A phenylalanine near the C-terminus of the target, MATA-HMG from Rhizophagus irregularis, offers an aromatic ring in a binding site otherwise rich in lysine, arginine and polar side chains. All structures and binding changes described here are predictions of a computational model rather than experimental observations.

Target sequence: MAAKRNVPNKQDILNHYDEHLNKINETVDKLLSAIKIGDIPNAIAFLPKSEKKNGHAKRPPNSNILCSNQLMNFGIRKIAENICEKYDYDKQRITILSRQFTGRIWKEIISDETKKYFEYLARDVDNLHKRKYPTYKLVKSARKKKLTFKYLS

Starting binder sequence: SDDDEAKDEKLEDMFTVLDNYEDIEEEYSNELKPELKEELKDKVMELIEEGFSVEDAIEVLKLLKLAVDNEKQEEVLEKIIEELKEILEQ

The two are predicted to dock like this:
């Protein structure tokens, strides 16, 4: 029997963000420094490395996701890991905290100039994606639409 | 575990879906596109096809809901959760 773990509510997550603003700002400073010195990987590094399970190409990341991934690497994931260890949250809360934090950072801290940087990077990724997958469309589950929730029971 | 990694990967896929629609909503209006619900349900079906239960899918959606800071998107997630709960009650 697995031990029960604590479950944060949304307010707990918001409080964790506020309590770690110093480290969050340090992480943003690392991101800004990396952009300035050209240390962010070029667009080819951000192409999806695998296809969907059905063999179709995955959607390329947008600007927010590109920025979020860099923030996670520069320290946000580690902050989330430390919080989960301290409060005995389960492993999946690391992802939840990390993405909630990077989303707020994008909305509240990241400058318009930095957003433009990631918008241009995302455009470069999209252009490479179009060359690798020239017939790519958002392949919705058109065939999977025949499989509705009613078949799950 | 491998199951936790698969759930985490699906969580990341769903975050990508949500974020793409957030940008579109800013351009066109406050109204959410019905395609958001369809794409999220597609991700739920992918999880089920990998062998996870309906209860597992509900858990993943509840986790995703904790990280979402958009009331309209939270409502979509809750509606999907409610639909899955109804399936379990049948």
């Amino acid at each position: 029997m697995a031990a029960k773990r604590n479950v944060p509510n949304k307010q707990d997550i918001l409080n964790h963000y506020d309590e770690h603003l110093n480290k969050i700002n340090e992480t943003v400073d690392k991101l800004l420094s990396a952009i300035k010195i050209g240390d962010i990987p070029n667009a080819i590094a951000f192409l999806p490395k695998s296809e969907k399970k059905n063999g179709h190409a995955k959607r390329p990341p947008n600007s927010n996701i590109l920025c979020s991934n860099q923030l996670m690497n520069f320290g946000i994931r580690k902050i989330a890991e430390n919080i989960c260890e301290k409060y005995d949250y389960d492993k999946q809360r690391i992802t939840i905290l990390s993405r909630q934090f990077t989303g707020r950072i994008w909305k509240e801290i990241i400058s318009d100039e930095t957003k433009k940087y990631f918008e241009y990077l995302a455009r470069d990724v999209d252009n490479l994606h179009k060359r690798k997958y020239p017939t790519y469309k958002l392949v919705k589950s058109a065939r999977k639409k025949k499989l509705t929730f009613k078949y799950l029971s | 575990s491998d199951d936790d990694e698969a759930k985490d990967e699906k969580l990341e896929d769903m975050f990508t879906v949500l974020d793409n629609y957030e940008d579109i909503e800013e351009e066109y209006s406050n109204e959410l596109k019905p395609e958001l619900k369809e794409e999220l349900k597609d991700k739920v079906m992918e999880l089920i096809e990998e062998g996870f239960s309906v209860e597992d899918a509900i858990e993943v959606l509840k986790l995703l809901k904790l990280a979402v800071d958009n009331e309209k998107q939270e409502e979509v997630l809750e509606k999907i959760i409610e639909e899955l709960k109804e399936i379990l009650e049948q």

That phenylalanine, target Phe149, lies with Leu152 against helices 2 and 4 of the 90-residue binder. Binder helix 1 runs past target Arg59, Asn62, Asn64, Thr95 and Arg99, while helix 3 and the following loop reach Asn9, Lys10 and Gln100. Both of these helices touch target Ile96. Each candidate carries one or more substitutions in the binder and is compared with the template, the best design up to that point.

The first candidate, p.Glu35Asp, shortens a helix 2 residue that has no steady contact with the target. The change is computed to be unfavorable. Asp35 also makes no lasting contact, and binder Asp23 gains a hydrogen bond to target Asn62, so the contacts do not explain the decline. Aspartate's lower helix propensity may contribute.

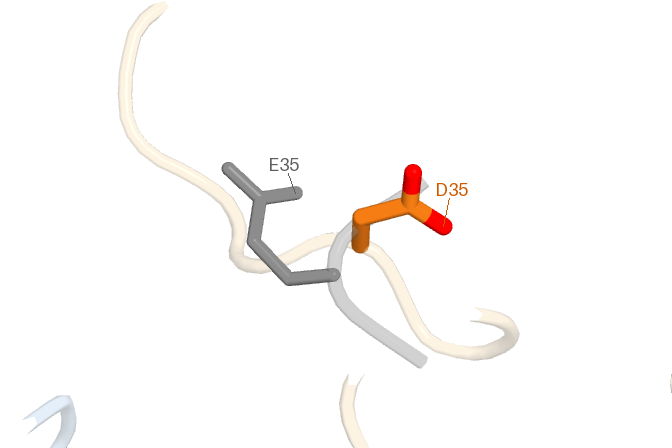
Close-up of p.Glu35Asp, with no target residue near enough to draw; in the close-ups, old side chains are gray, new ones orange and target residues blue. Throughout, dashed lines are the polar contacts of just the one model drawn; the text follows the consensus of the predictions, so the two can differ.

Also in helix 2, p.Glu38Ser replaces a glutamate that only grazes target Lys145. This candidate scores level with the template and is not retained. Ser38 has no steady partner, suggesting that the glancing contact contributes little.

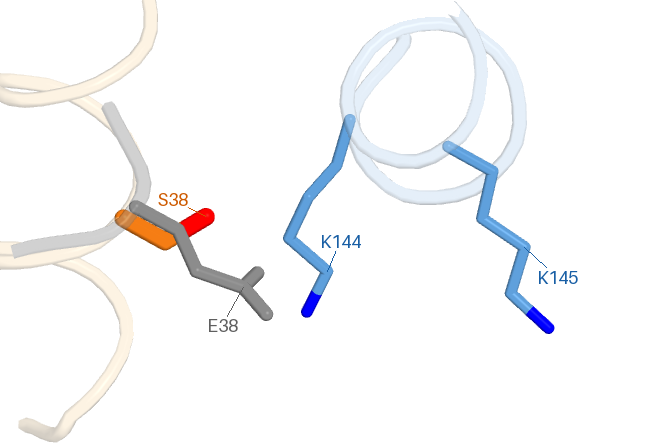
Close-up of p.Glu38Ser with target Lys144 and Lys145.

In helix 3, p.Ala67Thr enlarges a residue that rests against target Ile96 and Gln100. The modelled interface deteriorates. Thr67 keeps Ile96 but loses Gln100, and binder Phe15 leaves Ile96, although binder Leu11 and Leu66 pick up target Thr95 and Ile96, respectively. A branched side chain probably fits this close approach less well than a methyl group.

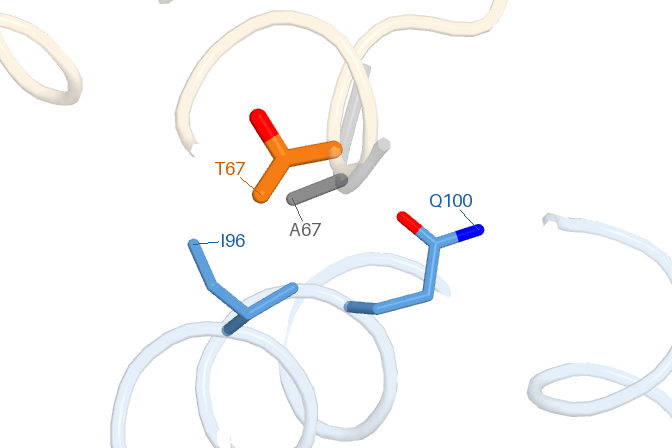
Close-up of p.Ala67Thr with target Ile96 and Gln100.

The next candidate combines p.Asp8Tyr, p.Asp19Val, p.Asn20His and p.Glu22Gln in helix 1. In the template, Asp8 hydrogen-bonds to target Thr95, Asp19 to Asn62 and Asn64, and Asn20 to Asn62 while lying against Arg59; Glu22 forms a salt bridge with Lys107. Together the substitutions are predicted to strengthen binding, and the candidate becomes the template.

Tyr8 now leans on target Gln92, Val19 covers Asn64 and Ile65, His20 contacts and hydrogen-bonds to Arg59, and Gln22 merely brushes Asn64. Elsewhere, binder Phe15 moves from Ile96 to Ile65, Asp23 bonds to Asn62, and Asp69 pairs with Arg104. Nonpolar coverage of target Ile65 plausibly helps offset the lost polar interactions, but no substitution can be credited individually.

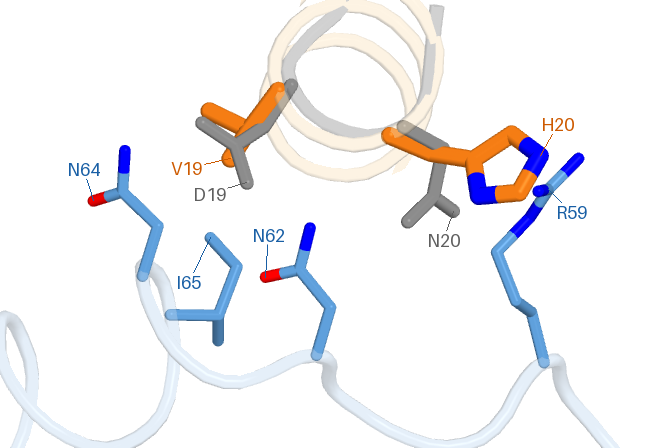
Close-up of p.Asp19Val and p.Asn20His with target Arg59, Asn62, Asn64 and Ile65.

The substitutions p.Leu11Tyr, p.Ile48Val, p.Glu49Asp and p.Leu66Arg span three helices. Binder Leu11 contacts target Ile96, Ile48 contacts Leu152, Glu49 pairs with Arg143, and Leu66 lies against Asn9 and Lys10. The candidate scores far below the template. The model cannot place it reliably, so no new contacts can be assigned. An arginine beside target Lys10 and altered hydrophobic packing are both possible liabilities.

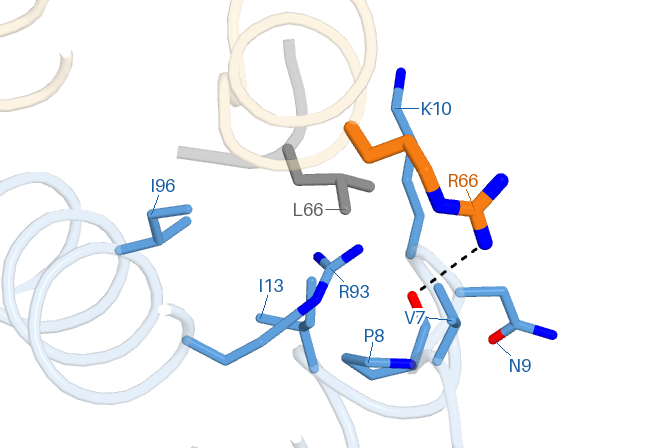
Close-up of p.Leu66Arg with nearby target residues, including Asn9, Lys10, Ile13 and Arg93.

In helix 1, p.Asp13Val removes a carboxylate that only brushes target Lys58. It is predicted to weaken binding sharply, and no dependable arrangement of the complex emerges. So marginal a contact does not explain the effect; the aspartate may instead support the binder's fold or its overall attraction to a basic target.

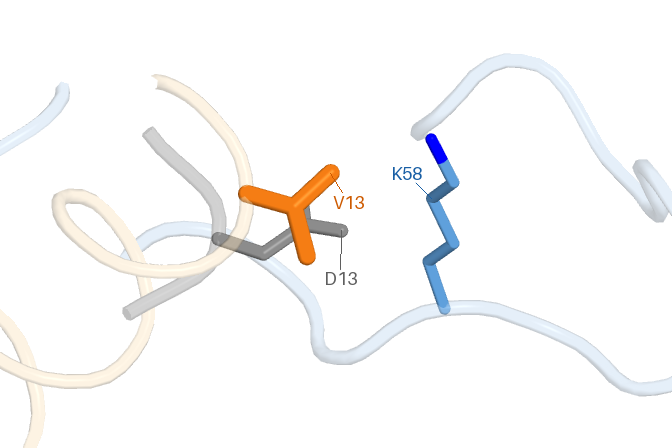
Close-up of p.Asp13Val, overlaid on the template's pose, with target Lys58.

With p.Phe15Trp, a larger ring replaces the helix 1 phenylalanine that sits against target Ile65 and Arg99. The modelled interface improves, and the substitution is carried forward. Trp15 retains both partners and extends to target Ser68, while binder Thr16 joins in on Ile65. The indole probably fills this surface more completely, and because it is the only substitution, the gain can be assigned to it.

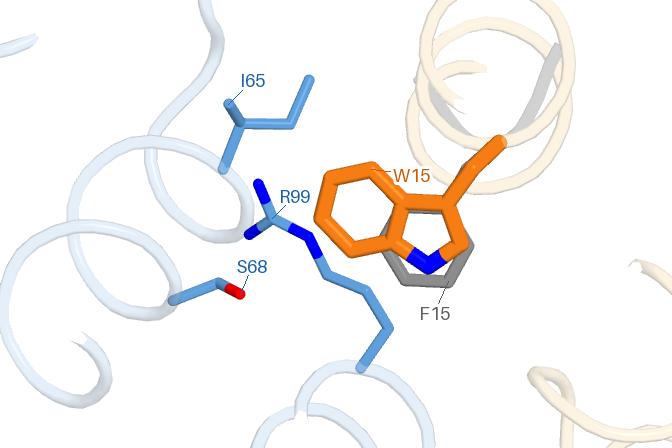
Close-up of p.Phe15Trp with target Ile65, Ser68 and Arg99.

Another candidate introduces p.Leu11His in helix 1 and p.Glu39Phe, p.Val44Trp and p.Ile48Trp in helix 2. The original residues pack against target Ile96, form a salt bridge with Arg59, and contact Phe149 and Leu152, respectively. The combination is computed to be strongly unfavorable, and its position on the target is unresolved. The tryptophans may crowd surfaces already served by smaller side chains, though the lost charge pair or the polar residue beside Ile96 could matter as much.

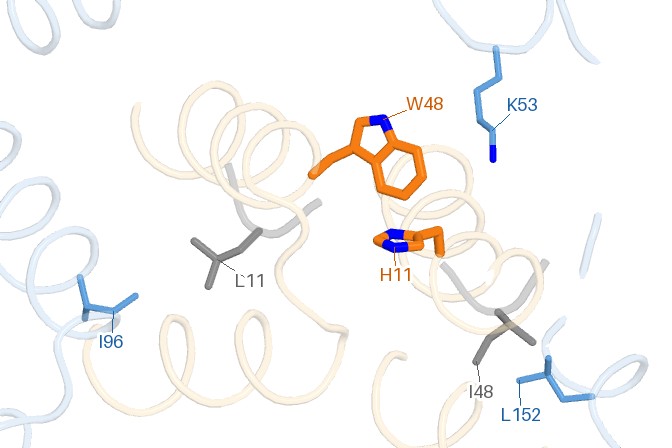
Close-up of p.Ile48Trp and p.Leu11His, overlaid on the template's pose, with target Lys53, Ile96 and Leu152.

The reversion p.Tyr8Asp is tested with p.Thr16Gln, p.Met45Ile and p.Val68Leu. In helix 1, Tyr8 touches target Gln92 and Thr16 touches Ile65. Met45 in helix 2 contacts Phe149 and Leu152, and the backbone of loop residue Val68 bonds to Lys10 and Gln100. This set is computed to be favorable and becomes the template.

Asp8 recovers its hydrogen bond to target Thr95, Ile45 shifts onto Thr148 and Phe149, and Gln16 and Leu68 preserve their predecessors' interactions. Binder Leu66 also reaches target Ile13, and Ile87 reaches Ser153. The restored bond and the extra packing may both help, but their shares cannot be separated.

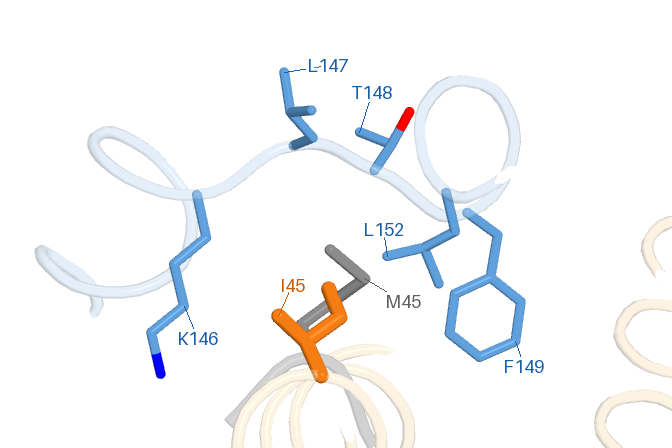
Close-up of p.Met45Ile with nearby target residues, including Thr148, Phe149 and Leu152.

The substitution p.Glu38Leu revisits helix 2, where the glutamate now lightly touches target Lys140. Predicted binding is essentially unchanged, and the template stands. Leu38 finds target Leu147, while binder Ile87 loses Ser153. Taken with the serine result, this suggests a peripheral position with little chemical preference.

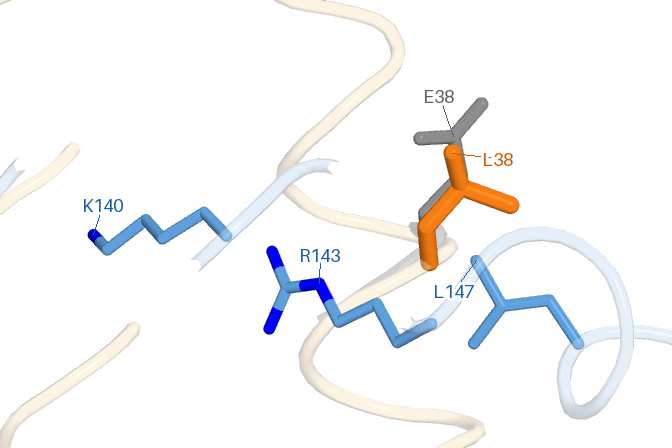
Close-up of p.Glu38Leu with target Lys140, Arg143 and Leu147.

Next, p.Val17Ala, p.Glu39Lys, p.Lys41Leu and p.Leu66Ile are combined. Binder Val17 grazes target Arg59, Glu39 forms a salt bridge with it, and Lys41 rests on Phe149. Leu66 contacts Asn9, Lys10 and Ile13, and its backbone bonds to Gln100. The modelled interface deteriorates severely. Ala17, Lys39 and Leu41 have no steady partners, and Ile66 contacts Ile96 instead. Binder Val44 and Ile45 leave Phe149, and Leu68 loses its bond to Lys10. Charge reversal near target Arg59 and loosening of both the Phe149 and Lys10 patches are plausible causes.

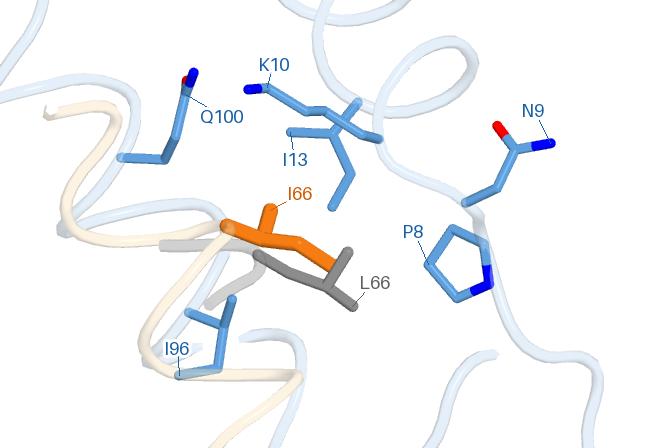
Close-up of p.Leu66Ile with nearby target residues, including Asn9, Lys10, Ile13 and Ile96.

A further candidate carries p.Trp15Gln, p.Lys41Trp, p.Asp42Glu and p.Ile80Phe. Binder Trp15 covers target Ile65, Ser68 and Arg99, Asp42 skims Arg143, and Lys41 in helix 2 and Ile80 in helix 4 both meet Phe149. A large loss of binding is predicted, with no trustworthy placement of the binder. Removing the indole while adding bulk around target Phe149 may compromise both regions.

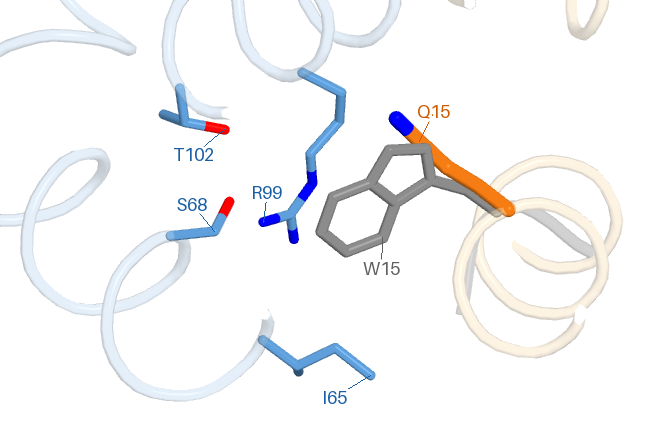
Close-up of p.Trp15Gln, overlaid on the template's pose, with target Ile65, Ser68, Arg99 and Thr102.

In helix 3, p.Leu63Met alters a residue that lies against target Gln92, Arg93 and Ile96. The effect is computed to be neutral, so leucine stays. Met63 keeps the same partners, although binder Asp23 loses its bond to target Asn62. A flexible nonpolar side chain of similar size apparently serves equally well.

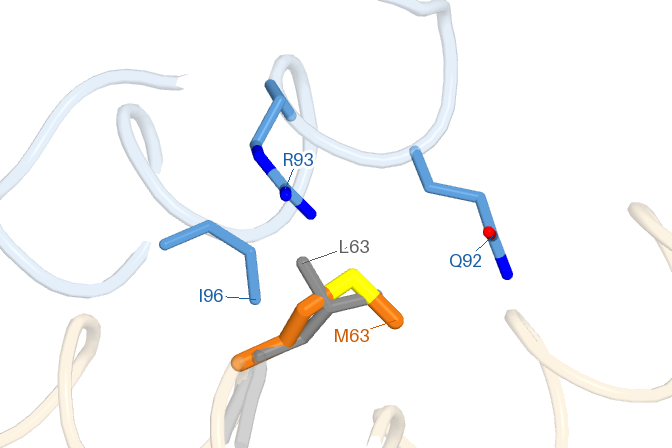
Close-up of p.Leu63Met with target Gln92, Arg93 and Ile96.

The substitutions p.Glu35Gln and p.Glu39Ala in helix 2 accompany p.Leu64Val and p.Leu66Ala in helix 3. Binder Glu35 and Leu64 have only glancing contacts, with target Lys140 and Ile96, whereas Glu39 pairs with Arg59 and Leu66 covers Asn9, Lys10 and Ile13. The result scores well below the template. Gln35, Ala39 and Val64 lack steady contacts, and Ala66 keeps the backbone bond to Gln100 but packs only against Ile96. Binder Leu11 loses Ile96, and Leu63 loses Arg93. The missing salt bridge and thinner packing probably both contribute.

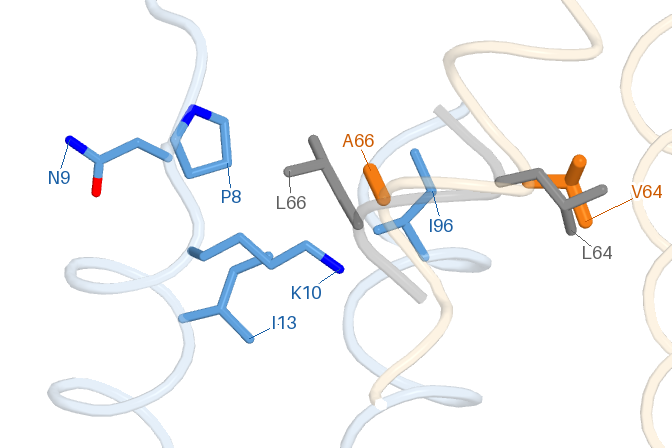
Close-up of p.Leu66Ala and p.Leu64Val with target Pro8, Asn9, Lys10, Ile13 and Ile96.

In the candidate bearing p.Val17Asp, p.Tyr21Ile, p.Ala67Tyr and p.Asp69Trp, the two helix 1 residues being replaced only skirt target Arg59. Binder Ala67 sits on Ile96, and Asp69 in the loop pairs with Arg104 and Lys107. These changes are predicted to weaken binding greatly.

The binder shifts, leaving Asp17, Ile21 and Trp69 without steady partners. Tyr67 contacts target Asn64 and Gly103 and hydrogen-bonds to Thr102 and the backbone of Arg99 and Gly103, but binder Leu66 loses Lys10, Leu68 loses Gln100, and Glu83 loses Phe149. As with threonine, position 67 may lack room, although the lost salt bridges offer another explanation.

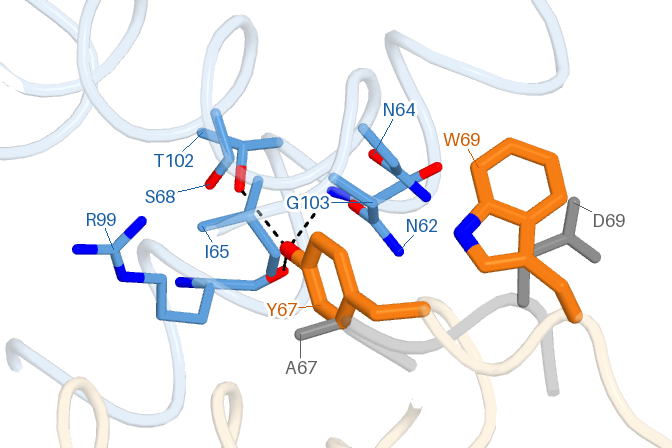
Close-up of p.Ala67Tyr and p.Asp69Trp, with the template overlaid on the new pose and target residues including Asn64, Arg99, Thr102 and Gly103.

Charged residues are exchanged in p.Lys7Glu, p.Asp8Glu, p.Glu12Lys and p.Glu46Asp. In helix 1, Lys7 grazes target Gln92, Asp8 bonds to Thr95, and Glu12 contacts Thr95 and pairs with Arg99; Glu46 in helix 2 has no steady partner. The model computes this set to be highly unfavorable. Glu7 and Glu8 keep their predecessors' partners, Asp46 gains a salt bridge with Arg143, and binder Ile45 reaches Leu147, but Lys12 only brushes Arg99. Replacing that attraction with like charges is the likeliest cause, though it is not tested alone.

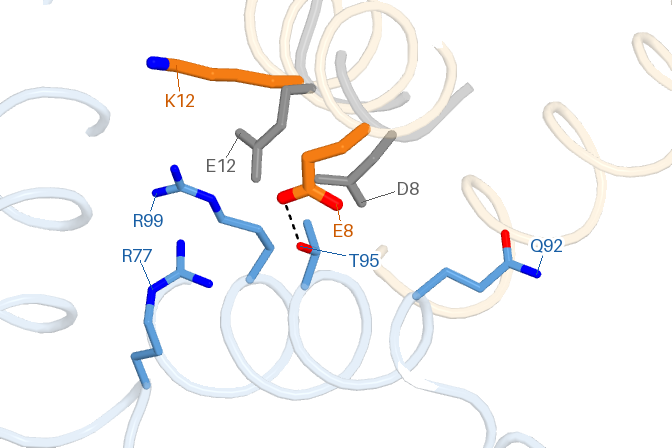
Close-up of p.Asp8Glu and p.Glu12Lys with target Arg77, Gln92, Thr95 and Arg99.

Larger side chains enter with p.Val19Ile, p.Leu63Tyr, p.Leu66Tyr and p.Glu83Tyr. Binder Val19 contacts target Asn64 and Ile65 and bonds to Asn62 through its backbone. Leu63 meets Gln92, Arg93 and Ile96, Leu66 meets Asn9, Lys10 and Ile13, and Glu83 in helix 4 meets Phe149. The modelled interface deteriorates markedly.

The binder is displaced: Tyr63 reaches target Pro8, Ile13 and Gln100 as well as Ile96, Tyr66 bonds to Lys10, Ile19 loses the Asn62 bond, and Tyr83 has no steady partner. Despite new contacts at target Gln92 and Arg93, binder Val44 leaves Phe149, Ala67 leaves Ile96 and Leu68 leaves Lys10. The helix 3 rings may be too bulky for the original arrangement.

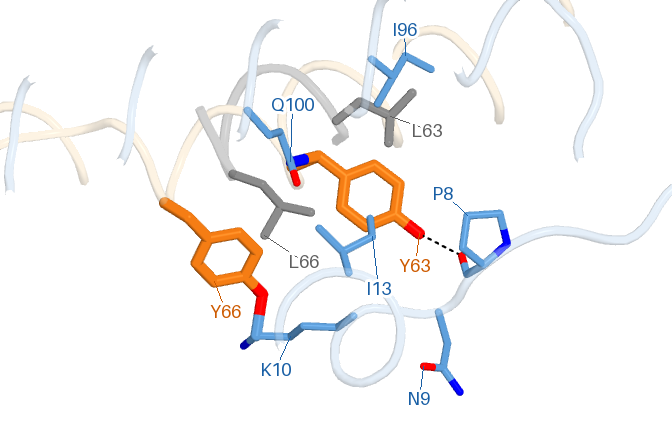
Close-up of p.Leu66Tyr and p.Leu63Tyr, with the template overlaid on the new pose and target residues including Pro8, Lys10, Ile13 and Ile96.

The pair p.Trp15Gln and p.Asp42Glu recurs with p.Val19Leu and p.Glu59Trp. Binder Trp15 covers target Ile65, Ser68 and Arg99, Val19 meets Asn62, Asn64 and Ile65, Asp42 skims Arg143, and Glu59 in helix 3 has no steady partner. The candidate scores far below the template. In a shifted complex, Gln15 moves to Thr95, Ile96 and Arg99, Leu19 contacts Ile65 and Arg99, Glu42 pairs with Lys52, and Trp59 merely grazes Gln92. Binder Asp8 loses Thr95, Asp23 loses Asn62, and Leu66 loses Asn9. Loss of the indole may unseat helix 1, but the other substitutions could share the blame.

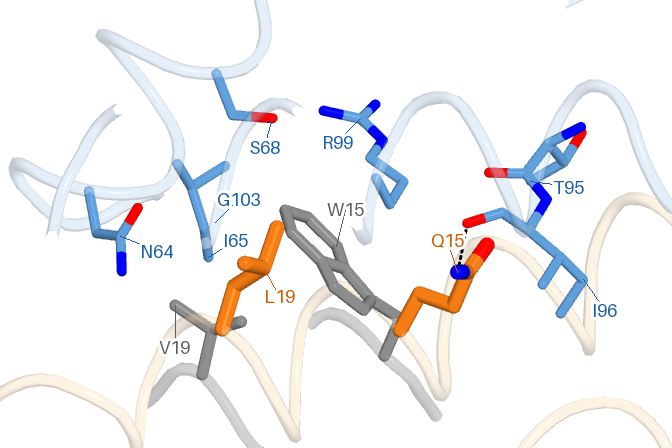
Close-up of p.Val19Leu and p.Trp15Gln with nearby target residues, including Asn64, Ile65, Ser68 and Arg99.

The best design overall is the template established by the ninth candidate. It differs from the start by p.Phe15Trp, p.Thr16Gln, p.Asp19Val, p.Asn20His, p.Glu22Gln, p.Met45Ile and p.Val68Leu. It scores far above the starting binder, and its interface is predicted with confidence.

Final binder sequence: SDDDEAKDEKLEDMWQVLVHYQDIEEEYSNELKPELKEELKDKVIELIEEGFSVEDAIEVLKLLKLALDNEKQEEVLEKIIEELKEILEQ

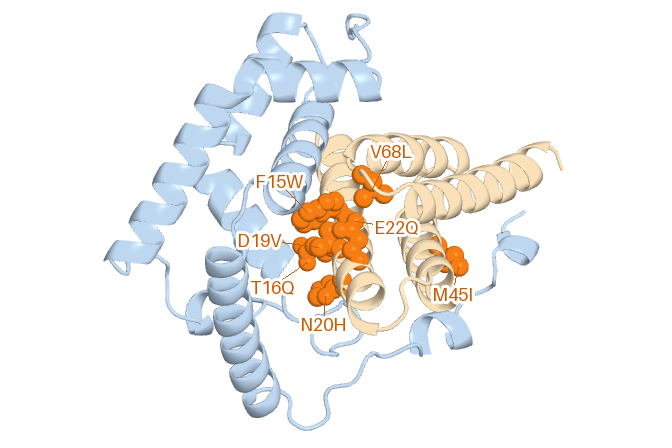
The whole final complex, with the target pale blue, the binder pale orange and the side chains that differ from the start as orange spheres.

The predictions favor a binder whose helix 1 covers target Ile65. A large aromatic residue at binder position 15, spanning Ile65, Ser68 and Arg99, has the most direct support, with Gln16, Val19 and His20 alongside it. Around target Ile96, they favor a small residue at binder position 67, leucine or methionine at 63, and retention of Leu11. Binder Leu66 fits against target Asn9, Lys10 and Ile13, with backbone bonds from positions 66 and 68 securing this region. The patch at target Phe149 and Leu152 is served by the aliphatic binder residues Val44, Ile45, Ile48, Ile80, Leu84 and Ile87, flanked by Lys41 and Glu83.

The best model also matches the target's basic residues with acids: binder Glu12 with Arg99, Glu39 with Arg59, Glu50 with Lys53, Asp69 with Arg104 and Lys107, and Glu74 with Lys10. Binder Asp8 and Asp23 hydrogen-bond to target Thr95 and Asn62. Position 38 appears tolerant, whereas Asp13 and Glu35 are best kept despite their scant contacts. The predictions disfavor enlarging binder position 67 and, on the less certain evidence of combined substitutions, removing or reversing the charges at 12, 39 and 69, replacing Leu66, or adding bulky rings in helix 3 or around target Phe149.